Designing a minibinder against an SRPBCC domain from Georgenia

The binder covers a patch of strands and neighbouring loops where aromatic and aliphatic side chains lie among arginines. This surface belongs to a ligand-binding SRPBCC domain-containing protein from Georgenia, and the sequence may represent just one domain of it.

Target: MPTAATTQAWVSTLPVPAELVWRHATHFGGINGELYPLLRMTAPRGTTTLDPHSIVPGARLFRSWLLLGGVLPVEYDDLTIAEIGAGRFLERSRMLTSRVWEHERIVEEIDAGSCRLTDRVSFVPRWPALRPVMMATVAFLFRHRHRRLAERYRRPRAA

The starting binder has 64 residues and meets the target with two helices: MKRLELQIANLKFQKKRYKELEKEVKRLKKEGKEEEAEELEDFLEALKEFIEFEEEEIEEKMKA

The two are predicted to dock like this:
């Protein structure tokens, strides 16, 4: 594997059906709900979901900016899906701070009312000296995302 | 909206930053630092895309 030497992973068990979680995980509103309030990812107007039937594996979909606090552009993701299937995607993108960014998300059914969500991340930094800081930042971000997921499905949304 | 006000202020800041970095590209080229100039030009292209995206988003929100 021509990517970074180390991989970080996070796993959550969620008390909802796998298909519901997968639907949210491929909707930009759902993705941004996980990032809130730390970051917001941009998408072109009219783009609401990652549609497996319209994705060309290995081809860049669009450049998404990651906005700190929803406002300040601190990173971009040349969002590229290498593999996508039922309950799984593998992103392999170029980013502002990484020559290669790999993010795999897997949503596996445990039973009819619960599932396991796994995120795996590895990357090759553009500035290798910053790898420890970048690893800590990614860990903080994905712990936050998993906390948001647990909160979302523990407390159904109020009207 | 408070968020919209922050978006407008940041857009103004990023436009100023864009212009400053364009001058830096010219200086780097005059100094013969072609690799650094190319890296900065790549970033400027990405920043221009952000500026255009944010202009459209702000305009849409102001219509709502």
């Amino acid at each position: 594997m021509p990517t970074a030497a180390t991989t970080q992973a996070w796993v959550s068990t969620l008390p909802v059906p796998a298909e519901l979680v997968w639907r949210h995980a491929t909707h930009f509103g759902g993705i941004n709900g996980e990032l809130y309030p730390l970051l917001r990812m941009t998408a072109p107007r009219g783009t609401t979901t990652l549609d497996p039937h319209s994705i060309v594996p290995g081809a860049r979909l669009f450049r998404s900016w990651l906005l700190l606090g929803g406002v300040l552009p601190v990173e971009y993701d040349d969002l590229t899906i290498a593999e996508i299937g039922a309950g799984r995607f593998l992103e392999r993108s170029r980013m502002l701070t990484s020559r290669v960014w790999e993010h795999e998300r897997i949503v596996e059914e445990i039973d009819a009312g619960s599932c396991r969500l796994t995120d795996r991340v590895s990357f090759v930094p553009r500035w290798p000296a910053l790898r420890p800081v970048m690893m800590a930042t990614v860990a903080f971000l994905f712990r936050h995302r998993h906390r948001r997921l647990a909160e979302r499905y523990r407390r159904p949304r109020a009207a | 909206m408070k968020r919209l006000e922050l978006q407008i202020a940041n857009l103004k800041f990023q436009k100023k930053r864009y212009k400053e970095l364009e001058k830096e590209v010219k200086r780097l080229k005059k100094e013969g630092k072609e690799e650094e100039a190319e890296e900065l030009e790549d970033f400027l292209e990405a920043l221009k895309e952000f500026i255009e995206f944010e202009e459209e988003e702000i305009e849409e929100k102001m219509k709502a």

Every structure and outcome here is a computer prediction, not a laboratory measurement. Each mutant carries substitutions in the binder and is compared with the current lead, the best design so far.

The binder's Phe53, on the second helix, rests against the target's Thr42. What does the larger ring of F53W do? Predicted affinity falls. Trp53 keeps the Thr42 contact, reaches the target's Leu67 and hydrogen-bonds to the backbone of its Ala43. These added contacts do not explain the loss, and the starting design remains the current lead.

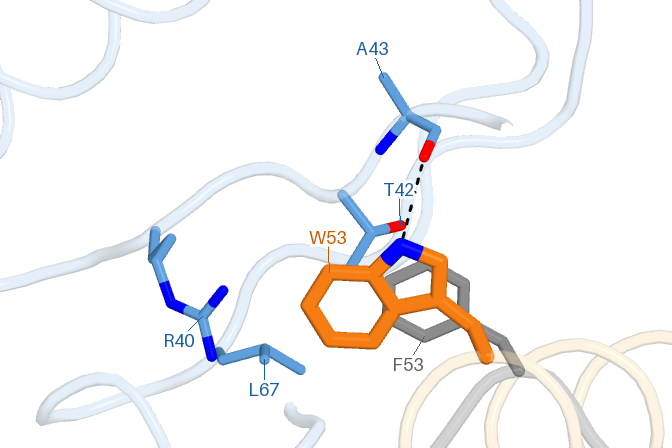
F53W near the target's Thr42, Ala43 and Leu67, with the old side chain gray, the new one orange and target residues blue. Each close-up shows one of several predicted models, with close polar atoms joined by dashes; the text counts only contacts that most of the models share.

Earlier in that helix, Phe43 leans on the target's Leu96, while Ala46 nestles against its Arg63, Trp65 and Tyr76 and makes a backbone hydrogen bond to Trp65. How do F43Y and A46I fare together? They are predicted to be severely damaging, and the mutant has no reliable docked position. Isoleucine may be too bulky for so close an approach, though the new hydroxyl at 43 could also contribute.

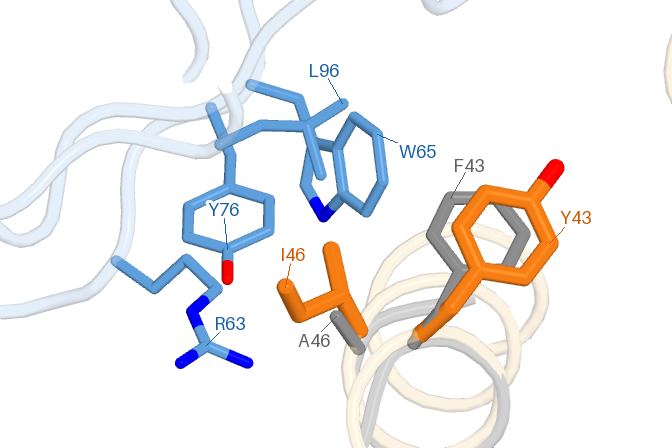
F43Y and A46I laid onto the earlier design's pose, with the target's Arg63, Trp65, Tyr76 and Leu96.

On the first helix, Asn10 touches the target's Val71 and hydrogen-bonds to its backbone; on the second, Glu57 forms a salt bridge with the target's Arg40. What follows from N10M with E57Q? The result is a predicted loss, with the binder's placement uncertain. Methionine cannot reproduce the amide's hydrogen bond and glutamine lacks the charge, so either could be responsible.

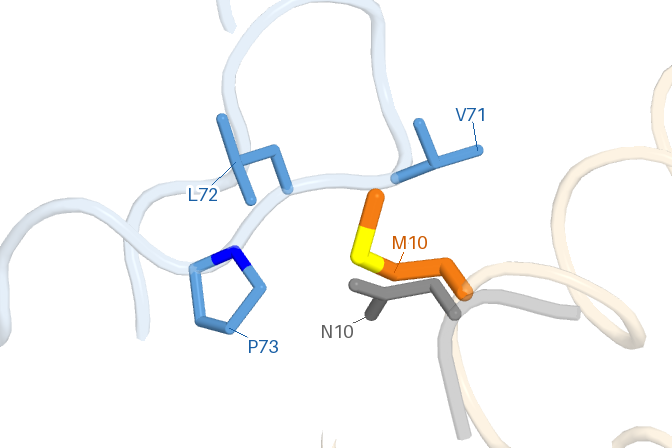
N10M beside the target's Val71, Leu72 and Pro73.

The binder's Leu47 only grazes the target's Trp65, whereas Phe50 lies across Trp65, Leu67 and Pro73. What if L47Y adds a ring while F50L removes one? The pair is predicted to diminish binding, and no dependable arrangement emerges. Leucine may cover the greasy patch less fully, or tyrosine may fit poorly at its edge.

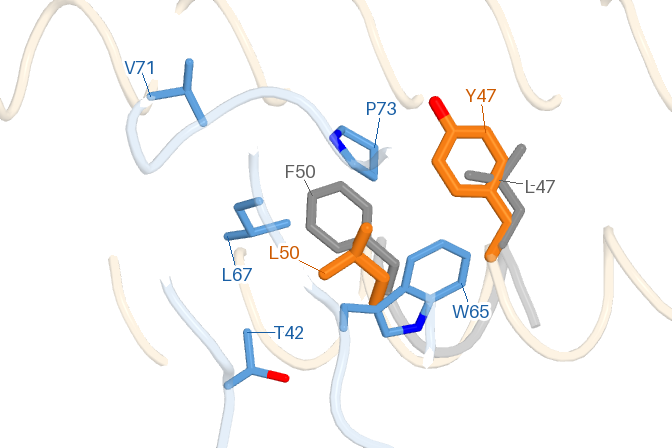
L47Y and F50L with the target's Trp65, Leu67, Val71 and Pro73.

Gln7, on the first helix, brushes the target's Arg40 and Val71. How does Q7I combine with F50N, which replaces the ring over Trp65, Leu67 and Pro73? Predicted affinity falls steeply, leaving the docking unresolved. A small polar amide is a poor match for nonpolar surface, which makes Asn50 the likelier cause, although Ile7 is not tested alone.

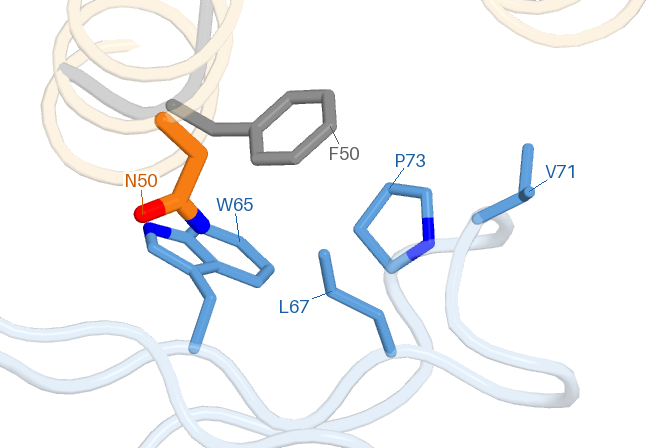
F50N laid onto the earlier design's pose, with the target's Trp65, Leu67, Val71 and Pro73.

What about F43W and A46V, which enlarge both the ring on the target's Leu96 and the methyl group against its Arg63, Trp65 and Tyr76? A large predicted loss follows, without a trustworthy model of the complex. Even valine may hold the helix too far from the target's strands, but the tryptophan could be crowding the interface too.

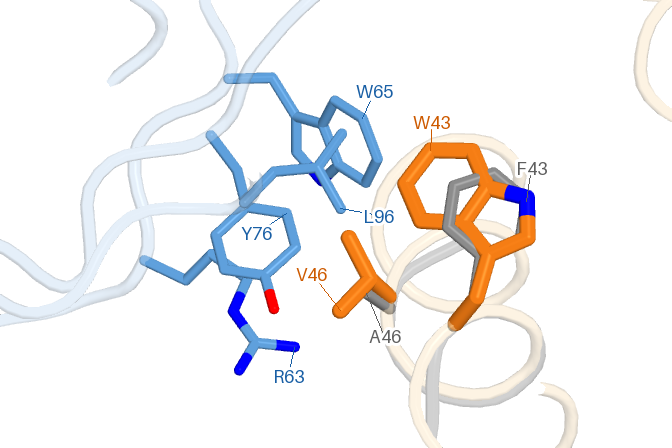
F43W and A46V laid onto the earlier design's pose, with the target's Arg63, Trp65, Tyr76 and Leu96.

The binder's Glu54 makes only glancing contact with the target's Arg40. What happens when E54H accompanies A46P, at the alanine hydrogen-bonded to the target's Trp65? This mutant is predicted to be very harmful, and its position on the target is unclear. Proline lacks the amide hydrogen that a helix needs and may distort the backbone just where it meets Trp65. The histidine's share is unknown.

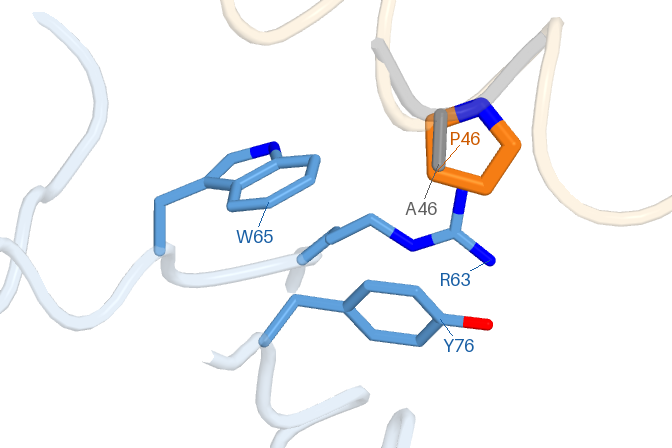
A46P laid onto the earlier design's pose, with the target's Arg63, Trp65 and Tyr76.

Near the end of the second helix, Glu60 pairs with Arg45 on a target loop. What comes of shortening it with E60D, while F50L trims the ring on the target's Trp65, Leu67 and Pro73? The combination is predicted to boost binding greatly, and it becomes the current lead.

Asp60 keeps the salt bridge, and Leu50 holds Trp65 and Pro73 but not Leu67. The binder's Phe43 now reaches Trp65, while its Asn10 and Gln14 lose their contacts with the target's Val71 and Pro73. The shorter acid may hold Arg45 in a better geometry, but the contacts do not account for so large a gain, and neither substitution is isolated here.

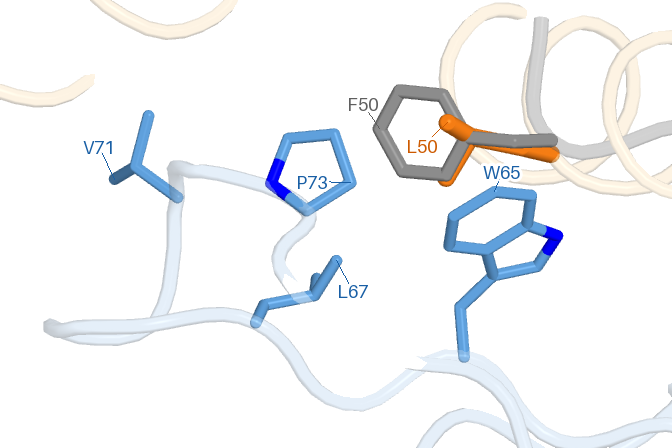
F50L with the target's Trp65, Leu67, Val71 and Pro73.

In this design the binder's Arg3 touches the target's Val71 and hydrogen-bonds to the backbone of Gly69, close to the like charge of Arg40. The binder's Glu54 skims Leu67 and Val71. How do R3F and E54A change matters? They are predicted to be advantageous, and both are carried into the current lead. Phe3 settles on Val71, Ala54 makes no lasting contact, and Asn10 regains its packing and hydrogen bond with Val71. Relief of charge repulsion could explain the gain, as could removing an acid from beside nonpolar residues.

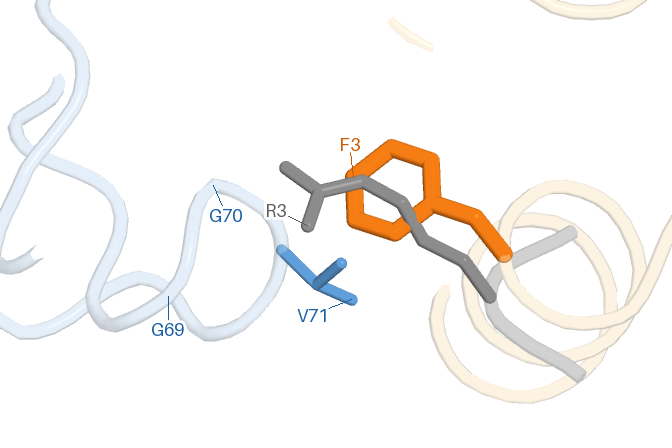
R3F beside the target's Gly69, Gly70 and Val71.

The binder's Glu49 forms a salt bridge with the target's Arg63, and Leu47 still just skirts Trp65. What is the effect of two new rings, L47F and E49Y? Predicted affinity drops sharply. Phe47 hardly touches Trp65, and Tyr49 lies against the target's Phe62 and Arg63 with no charge to offer. Elsewhere, the binder's Asn10 stops packing on Val71, Phe43 leaves Trp65, and Glu56 loses a salt bridge it has with Arg45 in the current lead. Ring packing seems a poor replacement for the ion pair, though Phe47 may play a part.

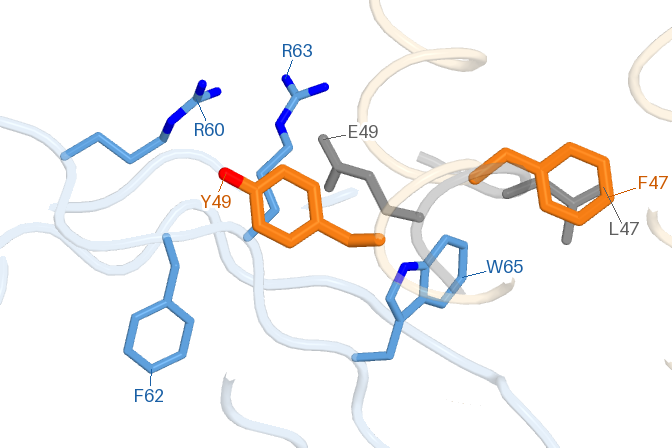
L47F and E49Y with the target's Phe62, Arg63 and Trp65.

The binder's Phe43 spans the target's Trp65 and Leu96, and Asp60 pairs with its Arg45. Where do F43L and D60Y take the design? They bring a heavy predicted loss. Leu43 only brushes the target's Tyr76 and Leu96, and Tyr60 finds no steady partner. A hydrophobic contact and a salt bridge give way at opposite ends of the helix, and both may matter.

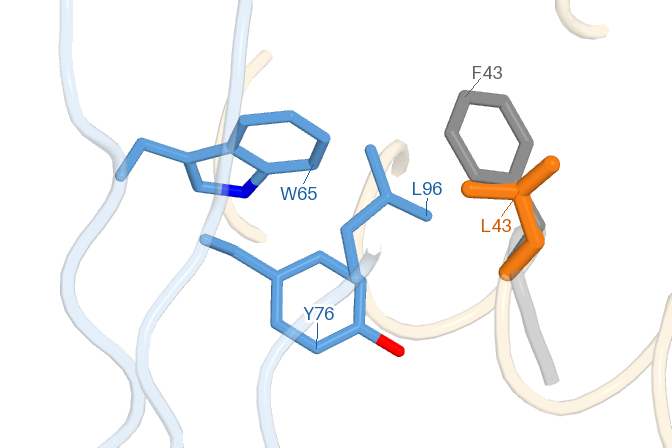
F43L with the target's Trp65, Tyr76 and Leu96.

What about L47V, at the fringe of the target's Trp65, together with E56Y, at the other acid paired with its Arg45? The mutant is predicted to be harmful. Val47 remains marginal, and Tyr56 rests on Arg45 without a salt bridge. The binder's Asp42 takes over the Arg63 salt bridge from Glu49 and adds a backbone hydrogen bond, while Phe43 gains the target's Tyr76 and Asn10 stops packing on Val71. The new contacts apparently fail to make up for the lost ones.

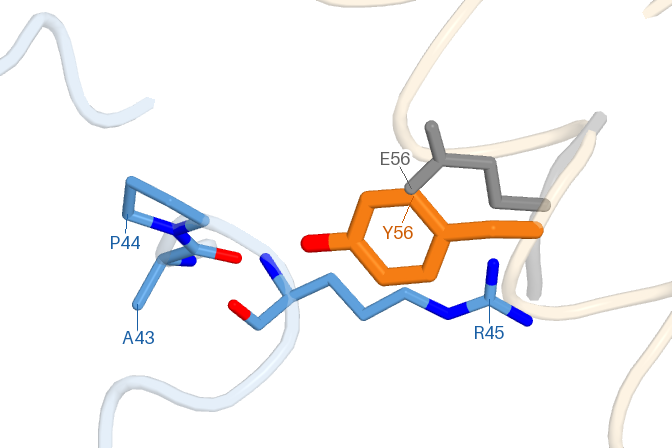
E56Y beside the target's Ala43, Pro44 and Arg45.

The binder's Leu50 sits on the target's Trp65 and Pro73. What does L50F, a return to the starting residue, do on its own? It yields a predicted gain and is kept in the current lead. Phe50 touches Leu67 as well, so the broader ring probably fills the patch better. This also suggests that the earlier gain from F50L with E60D owes more to the aspartate, although the surrounding sequence has since changed.

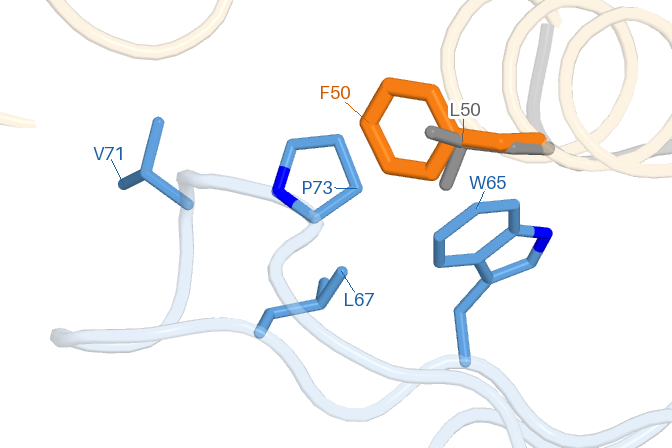
L50F with the target's Trp65, Leu67, Val71 and Pro73.

How does the single substitution F43V fare, replacing the ring that lies on the target's Trp65 and Leu96? It is predicted to diminish binding substantially. Val43 keeps no stable contact with the target. It is probably too short to reach, and its branched side chain is also less suited to a helix. With nothing else changed, this loss belongs to position 43.

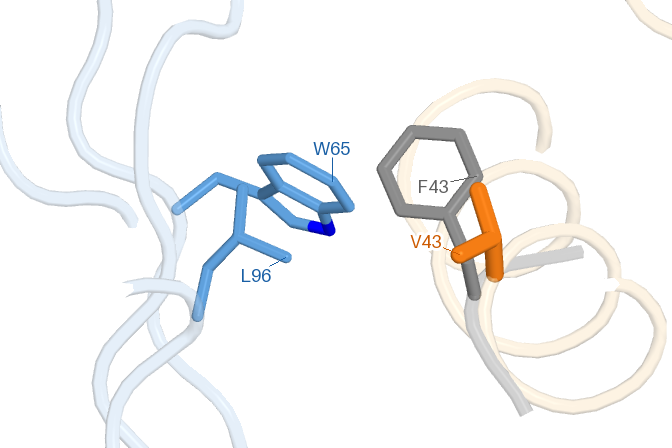
F43V with the target's Trp65 and Leu96.

The binder's Asn10 hydrogen-bonds to the backbone of the target's Val71, and Glu49 pairs with its Arg63. What do N10W and E49K do together? Predicted affinity plunges, and the binder has no well-defined placement. Lysine sets a positive charge against an arginine, while tryptophan puts bulk where a small amide fits. Either could upset the interface.

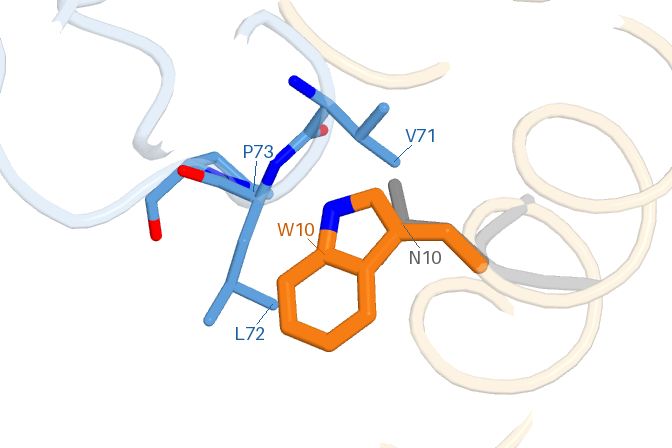
N10W laid onto the earlier design's pose, with the target's Val71, Leu72 and Pro73.

What if F50D puts an acid in place of the ring on the target's Trp65, Leu67 and Pro73, while E57I puts a hydrocarbon in place of the acid paired with its Arg40? The exchange is predicted to be highly damaging, with no credible docking. Both substitutions look mismatched, since burying a carboxylate against nonpolar groups is costly and isoleucine cannot balance a charge.

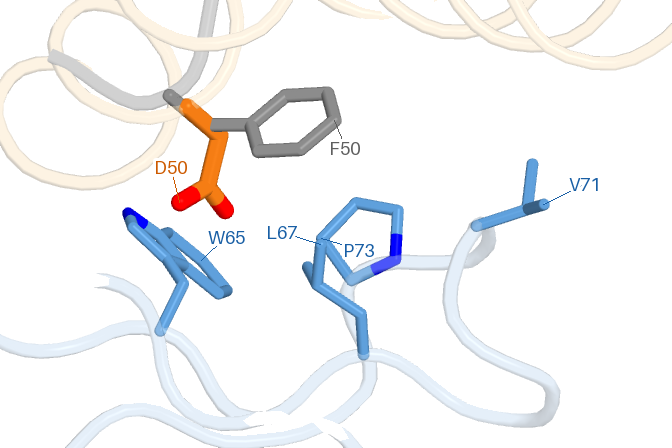
F50D laid onto the earlier design's pose, with the target's Trp65, Leu67, Val71 and Pro73.

E49D shortens the acid that meets the target's Arg63, and F53M swaps the ring on its Thr42 for a flexible chain. How do they fare? The predicted loss is large. Met53 still touches Thr42, but Asp49 has no consistent contact. Reach therefore seems to matter as well as charge at 49, though the methionine may contribute. The shortening accepted at position 60 need not transfer to another salt bridge.

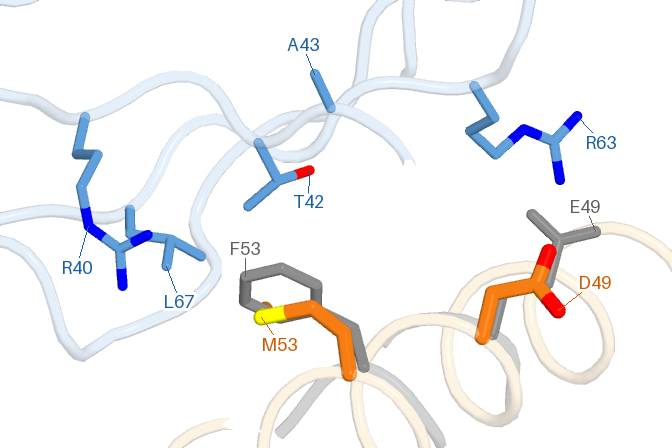
E49D and F53M with the target's Thr42, Ala43, Arg63 and Leu67.

In the current lead, Gln14 on the first helix again touches the target's Pro73. What does Q14W make of that contact? The substitution is predicted to be tolerated, with essentially no change, and is not carried forward. Trp14 also lies on Pro73; the binder's Glu49 adds packing on Arg63, while Phe43 slips off Trp65. The site seems to have room for a ring without rewarding it.

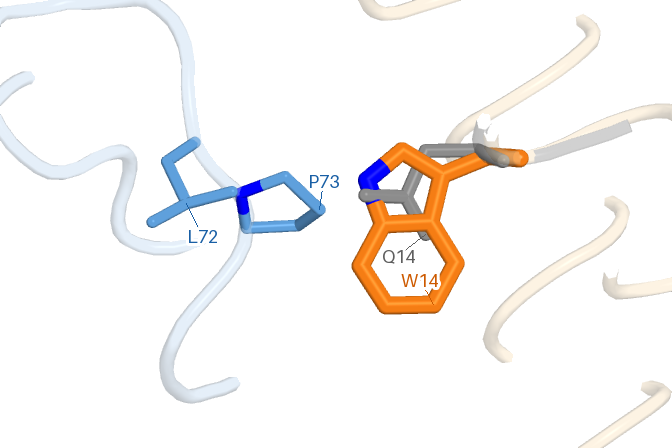
Q14W beside the target's Leu72 and Pro73.

What happens when E49Y replaces the partner of the target's Arg63 and F50I replaces the ring on its Trp65, Leu67 and Pro73? The pair is predicted to be strongly harmful, and the binding position cannot be assigned with confidence. Losing an ion pair and a broad hydrophobic contact side by side is a plausible cause, though their shares cannot be separated.

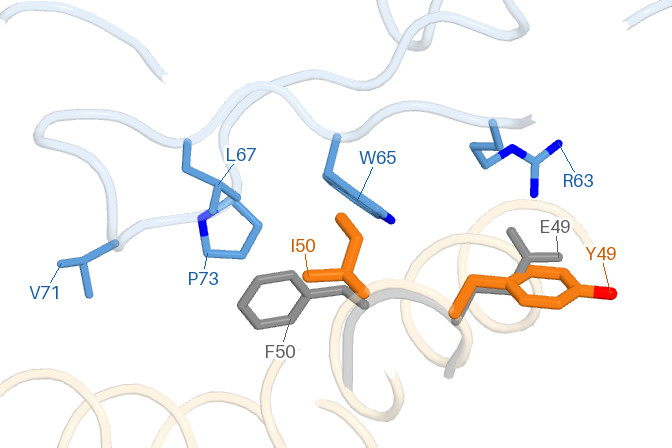
E49Y and F50I laid onto the earlier design's pose, with the target's Arg63, Trp65, Leu67 and Pro73.

The best design overall is the L50F mutant, which differs from the start by R3F, E54A and E60D. Its interface is confidently modelled and its predicted binding is far better than the starting design's: MKFLELQIANLKFQKKRYKELEKEVKRLKKEGKEEEAEELEDFLEALKEFIEFAEEEIEDKMKA

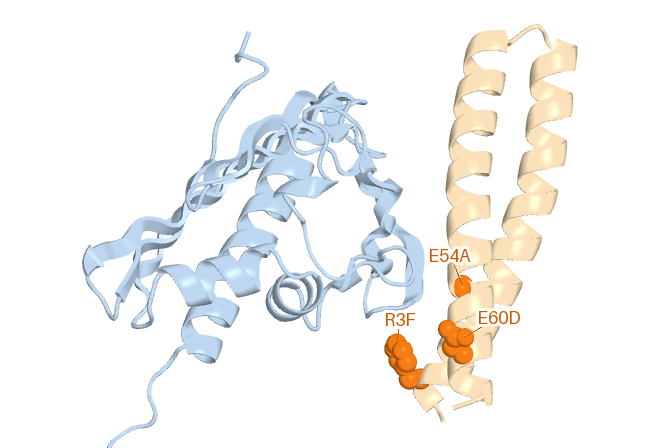
The whole final complex, with the target pale blue, the binder pale orange and the side chains that differ from the start as orange spheres.

Against this target, the predictions favor a hydrophobic centre flanked by acids. The clearest preferences are for phenylalanine at binder position 50, over the target's Trp65, Leu67 and Pro73, and at 43, against Trp65 and Leu96. Between them, Ala46 seems to need to stay small, although it is never changed alone. Phenylalanine is also preferred to tryptophan at 53, on the target's Thr42.

Around this centre, the favored design meets the target's arginines with negative charges: Glu49 for Arg63, Glu57 for Arg40, and Glu56 and Asp60 for Arg45. Its first helix offers Phe3 to the target's Gly70 and Val71 and the amide of Asn10 to the Val71 backbone. These choices, like Ala54, rest on paired substitutions and are less certain individually. Position 14 accepts glutamine or tryptophan.

The predictions argue against bulk or proline at 46, short aliphatic side chains at 43, polar ones at 50, positive charges near the target's arginines, and trading salt bridges for rings. Extra contacts alone are no assurance of a predicted gain.